Client: The target is a helix-turn-helix domain-containing protein from Streptomyces.

Target sequence: MRDALERLHTQPEHPWTTETLAVATSVSRATLSRRFRSVLGQTPGAYVTQWRIDLASVRLRDTDEPVESISGAVGYGSPHAFSRAFGRVRGTTPDGRPPAPPAGRRSAPRPRWRR

Starting binder: DEEVFRVEASSDRILRKIYEAAIEIARRVRRNPGNEERRELALIYGILYFIMRAYRASGKPLTKKDLEEKLEAIGFSEEEIEKAKKILEKIANQ

Predicted structure:
């Protein structure tokens, strides 16, 4: 568990998923997910998403970097995927406006690197 | 013993201080990845943020014993646990 967390917190731009963390730490996905839930109260995927969005939020506030640059720096493959995740976690778009309501009629595909 | 960190409803300031420090340290690690002390600090601050955030969401006070047990479960040594406790106490007192 510690090795997975060290990778997450020292390499925030790497496209970590539950699977890639499990492979990198030589444990099963089920074991990694169980340990994250029991100790940290959330899945590895939720942990990674929350961490990346919080990293991006600080950069958006503290710099003039374009959203595309920040989204890539925190491990998203497209600004669209980043903006949707940001709205889900923070409740606003990356530029501070309210996100479009989740209508349920269309969802963005998962980013390829999150699988 | 049951000494608690003050992380309840008024602790948004503490959480912001922790994640801002974690983010700055992670940025410095990227600039010099071979610095083991910075890598350890990045890990400590990141984990403290998520533990504190979970306890705030639950409404439970975070005790020193609870923090020690979670850090042991993660795989921290006694020395790393003491460092994490001191960091959190320092931030909570600011």
């Amino acid at each position: 568990m510690r090795d997975a967390l060290e990778r997450l917190h020292t390499q925030p731009e790497h496209p970590w998923t539950t699977e890639t963390l499990a492979v990198a730490t030589s444990v099963s996905r089920a074991t990694l997910s169980r340990r994250f839930r029991s100790v940290l109260g959330q899945t590895p995927g939720a942990y990674v998403t929350q961490w990346r969005i919080d990293l991006a939020s600080v950069r958006l506030r503290d710099t003039d970097e374009p959203v595309e640059s920040i989204s890539g720096a925190v491990g998203y493959g497209s600004p669209h995927a980043f903006s949707r995740a940001f709205g889900r976690v923070r409740g606003t778009t990356p530029d501070g406006r309210p996100p479009a309501p989740p209508a349920g009629r269309r969802s963005a595909p998962r980013p390829r690197w999150r699988r | 013993d049951e000494e608690v960190f003050r992380v309840e409803a008024s602790s948004d300031r503490i959480l912001r201080k922790i994640y801002e420090a974690a983010i700055e340290i992670a940025r410095r690690v990227r600039r010099n990845p071979g610095n083991e002390e910075r890598r350890e600090l990045a890990l400590i601050y990141g984990i403290l943020y998520f533990i504190m955030r979970a306890y705030r969401a639950s409404g439970k006070p975070l005790t020193k014993k609870d923090l020690e047990e979670k850090l042991e479960a993660i795989g921290f040594s006694e020395e790393e646990i003491e460092k994490a406790k001191k960091i959190l106490e320092k931030i909570a007192n600011q």

Consultant: Every structure here is modeled, and every effect on binding is a prediction rather than a measurement.

Client: Trial 1 mutates the binder with G46L+R53N. What happens?

Consultant: The pair is predicted to destabilize the complex, so the starting design remains the incumbent. In binder helix 2, L46 rests against target H9 and W51, where glycine offered little. But N53 gives up arginine's hydrogen bond and packing with target Q50, and the binder shifts, breaking its Y49 hydrogen bond to target D54. Those losses may outweigh the added packing.

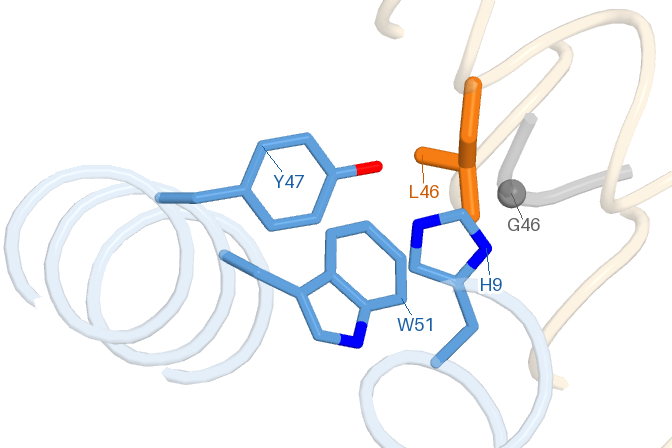
G46L beside target H9, Y47 and W51, with the old side chain gray, the new one orange and target residues blue. Each close-up shows one of several predicted models, with close polar atoms joined by dashes; a bond that most other predictions lack is treated as absent in the text.

Client: What about A26H+G46Q in trial 2?

Consultant: It brings a large predicted gain and becomes the incumbent. In helix 1, alanine only grazed target H9, whereas H26 hydrogen-bonds to that residue's backbone and nestles against target P12, W51 and L55. From helix 2, Q46 hydrogen-bonds to target H9 and lies against it and W51. Both seem to fill unused space with side chains that combine packing and polar bonding, though their shares can't be separated.

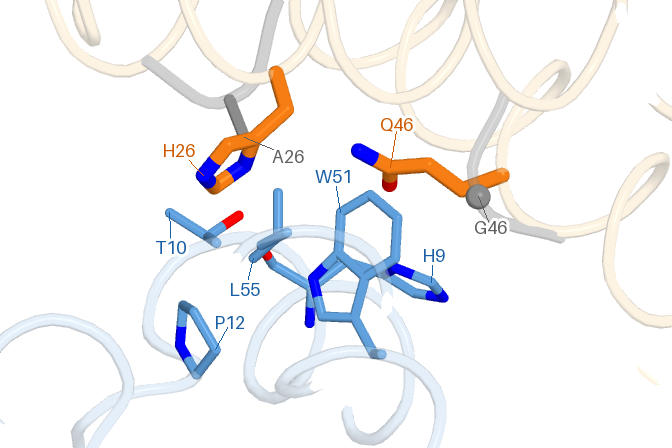
A26H+G46Q with target H9, T10, P12, W51 and L55.

Client: Trial 3 applies Y19L+H26A to that design.

Consultant: Predicted affinity falls sharply. In helix 1, L19 touches target W51 and D54 but lacks tyrosine's hydrogen bond to the D54 backbone and its contact with V58. A26 surrenders all of histidine's contacts. Both mutations remove polar bonds and surface, so either could be costly.

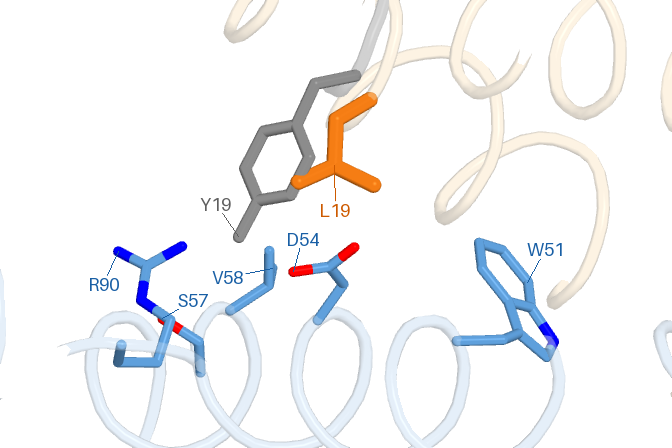
Y19L with target W51, D54, S57, V58 and R90.

Client: And S10G+A54L in trial 4?

Consultant: This is superior by the score, and both mutations carry forward. In helix 2, L54 settles against target L40, which alanine hardly reached. Binder position 10 has no lasting target contact either way, so the hydrophobic pairing of leucines is the likelier explanation, although it isn't tested alone.

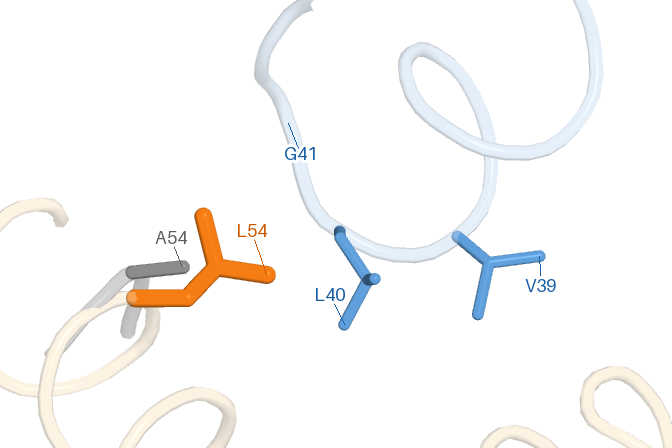
A54L near target V39, L40 and G41.

Client: Trial 5 is M52I+R53M, both in helix 2.

Consultant: The result is a large predicted loss. Binder position 52 stays off the target before and after. M53 is long like arginine but lacks its hydrogen-bond donors, and it merely brushes target Q50. Losing that polar contact is a plausible cause.

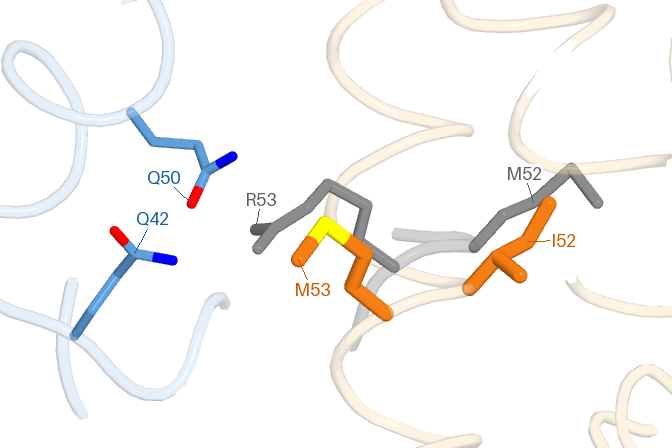
M52I+R53M with target Q42 and Q50.

Client: How does M52I+R56E do in trial 6?

Consultant: Predicted affinity is essentially unchanged, and the incumbent stays. In helix 2, E56 forms a salt bridge with target R112 where arginine had no steady partner, yet there is no net benefit. M52I appears tolerable here, which points toward R53M in trial 5, unless the new bridge masks a cost.

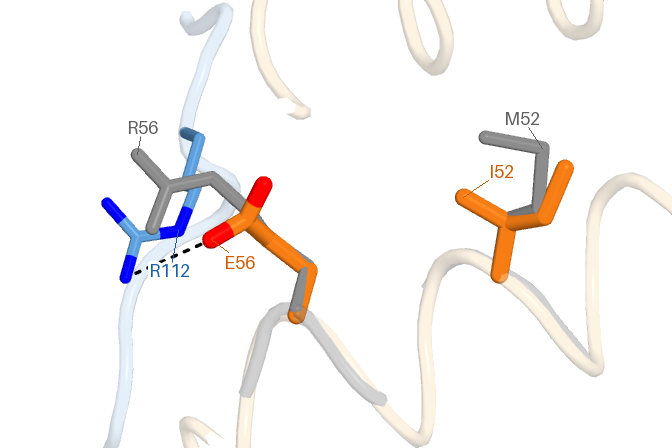
M52I+R56E with target R112.

Client: Trial 7 tries H26V+Q46G.

Consultant: It underperforms badly in silico. V26 can't supply histidine's hydrogen bond to the target H9 backbone and no longer reaches P12, W51 or L55. G46 withdraws the packing against target H9 and W51, and binder I23 and R30 lose contacts too. This apparently empties the space filled in trial 2.

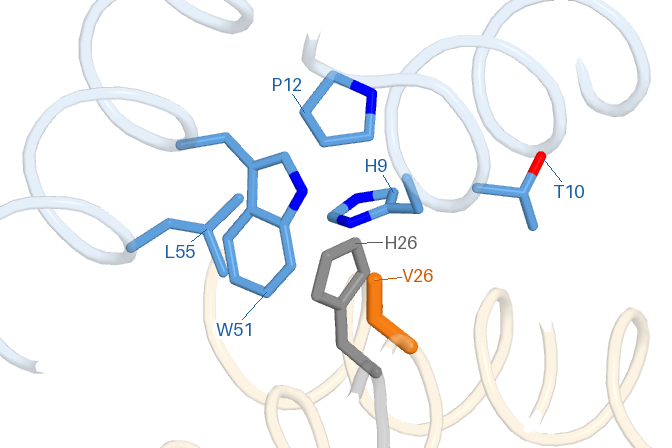
H26V with target H9, T10, P12, W51 and L55.

Client: What does I23A+R56E do in trial 8?

Consultant: It is predicted to destabilize the complex strongly. Binder I23, in helix 1, spans target W51, D54, L55 and V58, while alanine only skims L55. E56 finds no steady partner this time. Since R56E was part of a neutral pair earlier, the missing hydrophobic bulk at 23 is the probable cause.

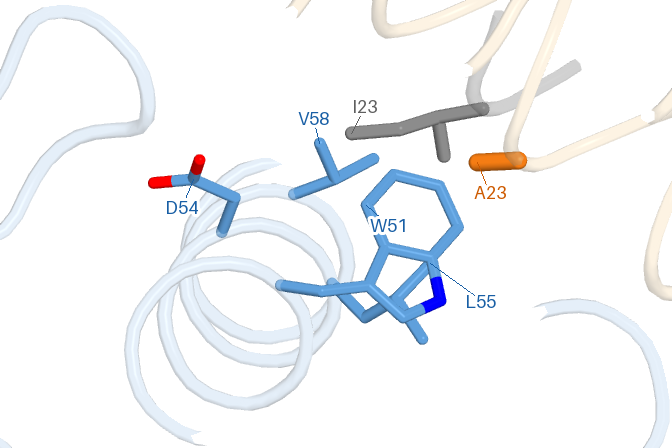
I23A with target W51, D54, L55 and V58.

Client: Trial 9 combines E20N+L43R.

Consultant: That design is inferior by the score. In helix 1, neutral N20 loses the salt bridge to target R61. In helix 2, R43 gains one with target E6, but it abandons leucine's contact with target L5 and puts positive charge near target R2. The new bridge seems too little compensation.

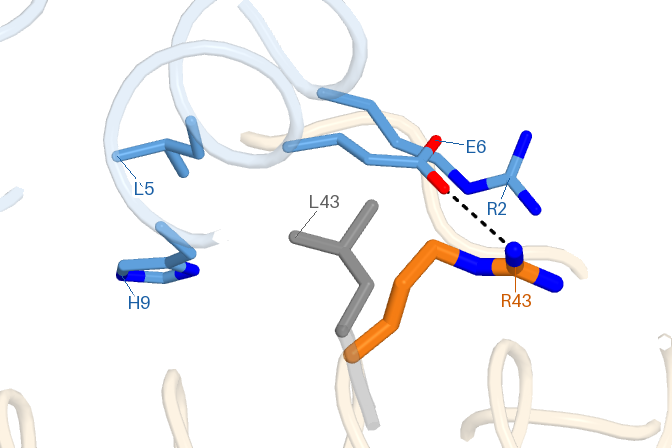
L43R among target R2, L5, E6 and H9.

Client: And trial 10, R53M+F76Y?

Consultant: Predicted affinity drops steeply. In a binder loop, Y76 leans on target R2 as phenylalanine did. M53 again loses the hydrogen bond to target Q50, and the binder repositions, losing its R30 bond to target T10 and its R39 bridge to target E6. A second large setback involving R53M strengthens the case for arginine.

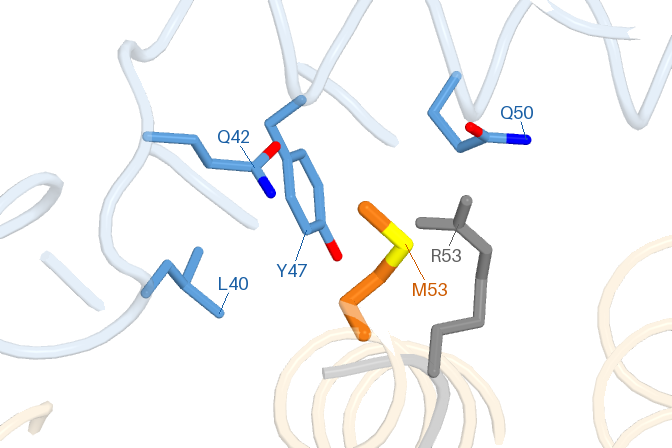
R53M with target L40, Q42, Y47 and Q50.

Client: Trial 11 introduces I51Y+E80Q.

Consultant: This is a predicted loss. In helix 2, Y51 adds a hydrogen bond to the backbone of target V39, where isoleucine only grazed L40. In helix 4, Q80 lacks the charge for glutamate's salt bridge with target R2. Binder Y49 also loses its bond to target D54, so the trade may cost more than it returns.

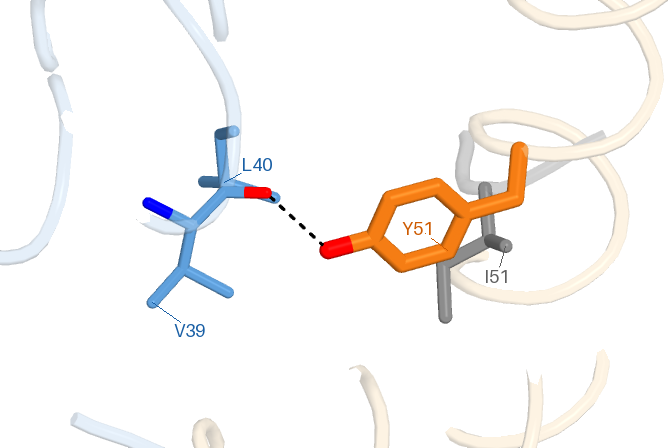
I51Y beside target V39 and L40.

Client: What comes of Q46L+A73D in trial 12?

Consultant: It is far inferior by the score. L46 still meets target H9 and W51, though without glutamine's polar amide, and binder F50 loses touch with H9. In helix 3, D73 replaces alanine's packing against target V39 with glancing contacts to R35 and V39. A charge beside that nonpolar valine may be unfavorable, but either mutation could be responsible.

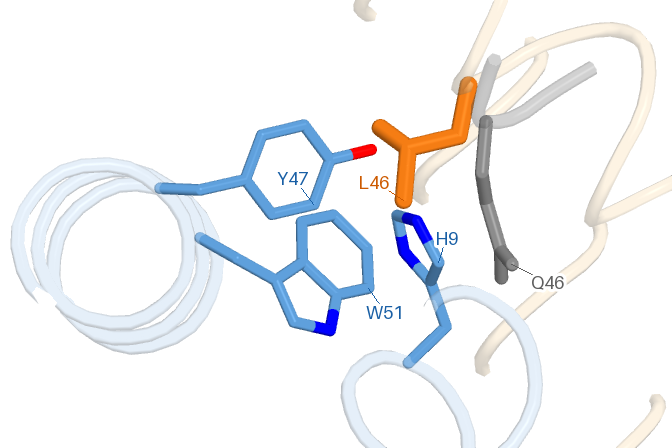
Q46L with target H9, Y47 and W51.

Client: Trial 13 is E40F+L54I, both in helix 2.

Consultant: It underperforms in silico. Binder position 40 scarcely reaches target R2 in either form, and I54 keeps the contact with target L40, so the direct contacts explain little. Elsewhere, binder L43 and A73 slip off target R2 and V39, respectively, perhaps reflecting a subtly altered fit.

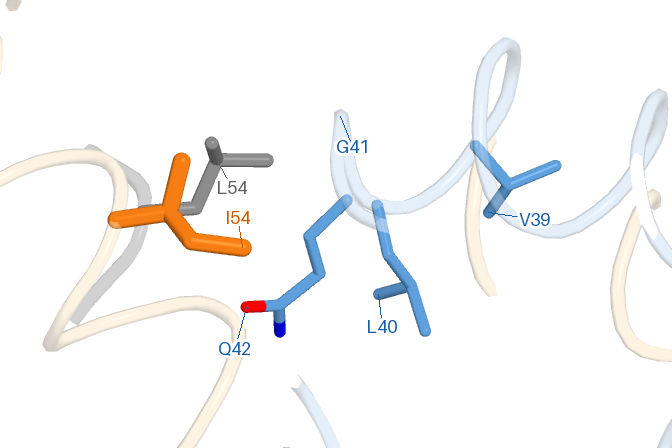
L54I near target V39, L40, G41 and Q42.

Client: How about R27K+I51M in trial 14?

Consultant: Predicted affinity falls a long way, conservative as both mutations look. In helix 1, R27 forms a salt bridge with target D62. Lysine keeps the charge but loses the bridge, possibly for lack of arginine's reach and broad tip. M51 loses a faint contact with target L40, and binder H26 comes away from target P12. Neither mutation is isolated.

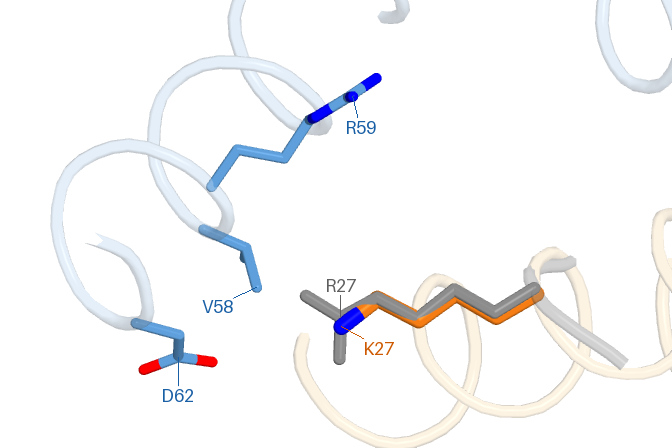
R27K with target V58, R59 and D62.

Client: Trial 15 makes H26V+Q46N.

Consultant: A large predicted loss follows. The binder sits differently, with V26 against target W51, D54, L55 and V58 and no bond to the H9 backbone. The shorter N46 hydrogen-bonds to target Y47 but leaves W51, while binder Y19 moves from target D54 and V58 to R90. The new contacts apparently don't replace the old arrangement.

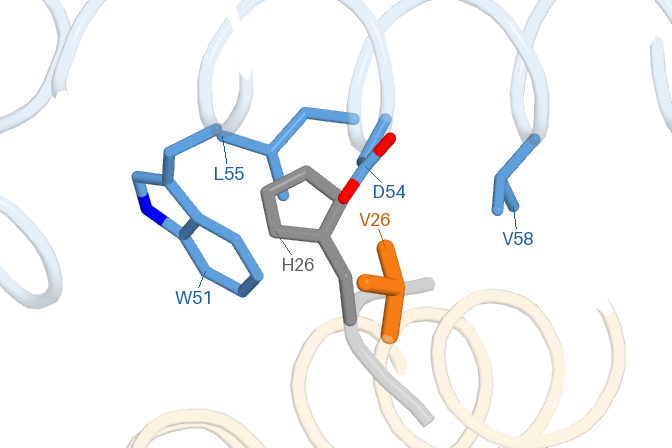
H26V with target W51, D54, L55 and V58, the old binder laid onto the new pose.

Client: And I23V+A73T in trial 16?

Consultant: The two designs are about level in silico, so the incumbent is retained. V23 still covers target W51, L55 and V58, missing only D54, and T73 keeps the contact with target V39. Set against trials 8 and 12, this suggests that these positions tolerate modest changes that preserve nonpolar packing.

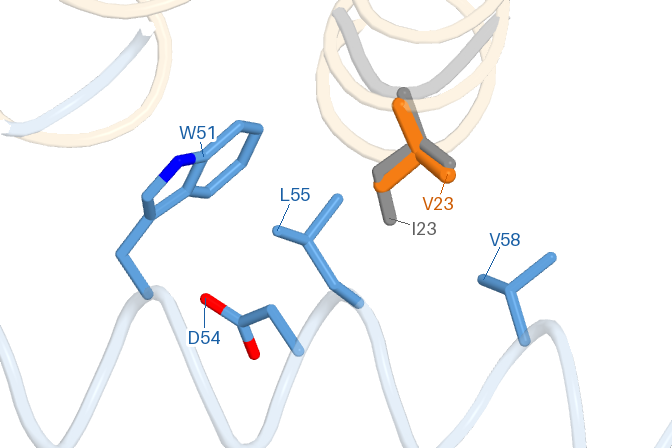
I23V with target W51, D54, L55 and V58.

Client: Trial 17 pairs R30T+Y49K.

Consultant: The pair is predicted to destabilize the complex greatly. In helix 1, short T30 loses arginine's salt bridge to target E13 and its hydrogen bond to the T10 backbone. In helix 2, K49 trades tyrosine's hydrogen bond and packing with target D54 for a salt bridge. The binder also moves, pulling its Y19 off target D54 and V58. Matching a charge seems insufficient to offset all this.

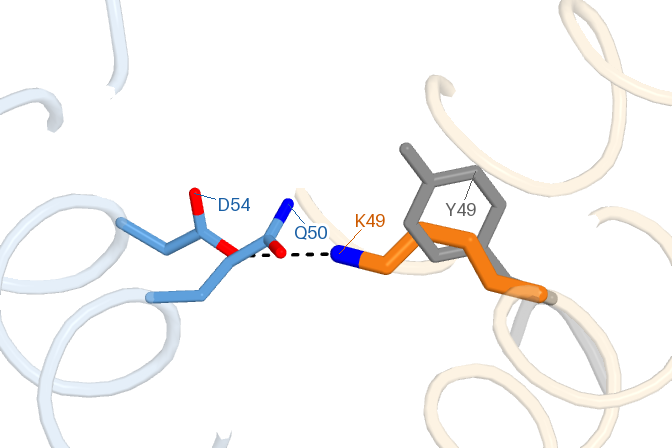
Y49K with target Q50 and D54, the old binder laid onto the new pose.

Client: What about L43W+I51W in trial 18?

Consultant: It underperforms by a wide margin in silico. W43 keeps leucine's contacts with target R2, L5 and E6 and adds H9, while W51 reaches target V39 and L40. However, binder R39 loses its bridge to target E6, and binder I47 and F50 part from target L5 and W51, respectively. The bulky rings may crowd their helix 2 neighbors out of place.

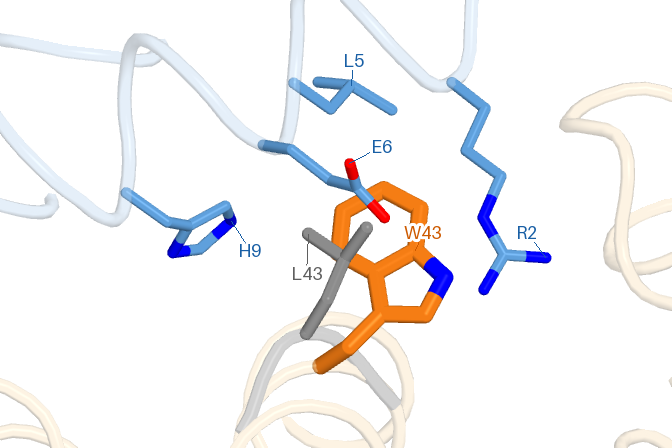
L43W among target R2, L5, E6 and H9.

Client: Trial 19 is F50K+F76Y.

Consultant: Predicted affinity falls heavily. In helix 2, the F50 ring lies among target H9, Y47, Q50 and W51. Lysine retains only Y47 packing and a hydrogen bond to Q50, and helix 1 loses contacts too. Y76 still rests on target R2, so putting a charge into an aromatic patch is the likelier cause, though F76Y is never tested alone.

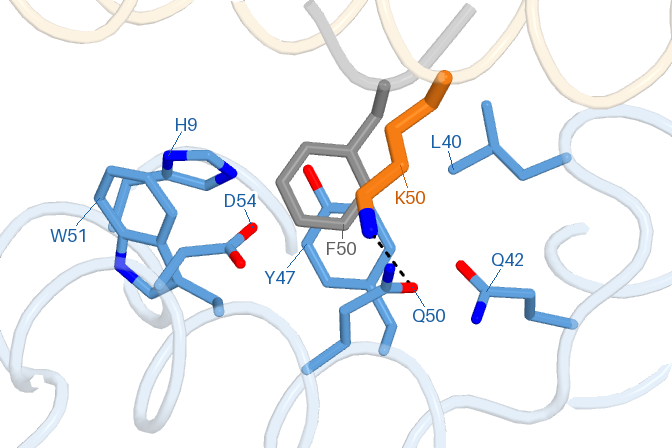
F50K with target H9, L40, Q42, Y47, Q50, W51 and D54.

Client: Which design is best overall?

Consultant: The incumbent from trial 4, carrying S10G+A26H+G46Q+A54L. It is far superior to the start by the score, and its interface is predicted with confidence.

Final binder: DEEVFRVEAGSDRILRKIYEAAIEIHRRVRRNPGNEERRELALIYQILYFIMRLYRASGKPLTKKDLEEKLEAIGFSEEEIEKAKKILEKIANQ

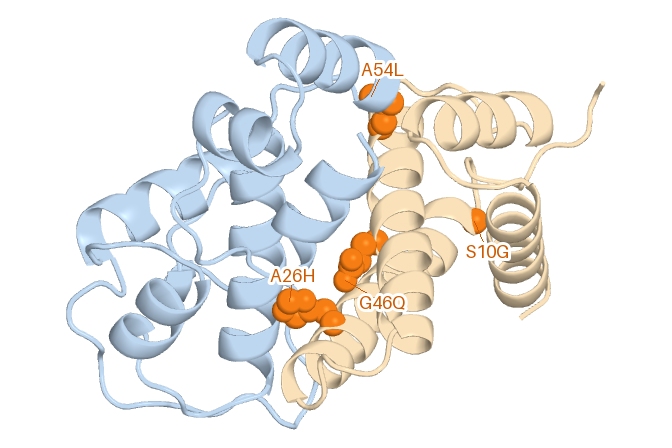
The final complex, with the target pale blue, the binder pale orange and side chains that differ from the start as orange spheres.

Client: So what does this target want from a binder?

Consultant: The predictions favor close packing around target H9 and W51, supplied by binder H26 with its bond to the target backbone, Q46, an aromatic F50 and a branched hydrophobic residue at 23. They also favor leucine at binder 43 and 54, against target L5 and L40, and a small uncharged residue at 73 beside target V39.

Around that core, they favor keeping the polar pairs: binder Y19 and Y49 with target D54, binder arginines 27, 30 and 53 with target D62, E13 and Q50, and binder glutamates 20 and 80 with target R61 and R2. Because the mutations come in pairs, these individual preferences are inferences.

The predictions argue against shrinking core side chains, putting charges at binder 43, 50 or 73, and placing tryptophans at 43 and 51 together. An added contact tends to bring no predicted gain when established ones are lost along with it.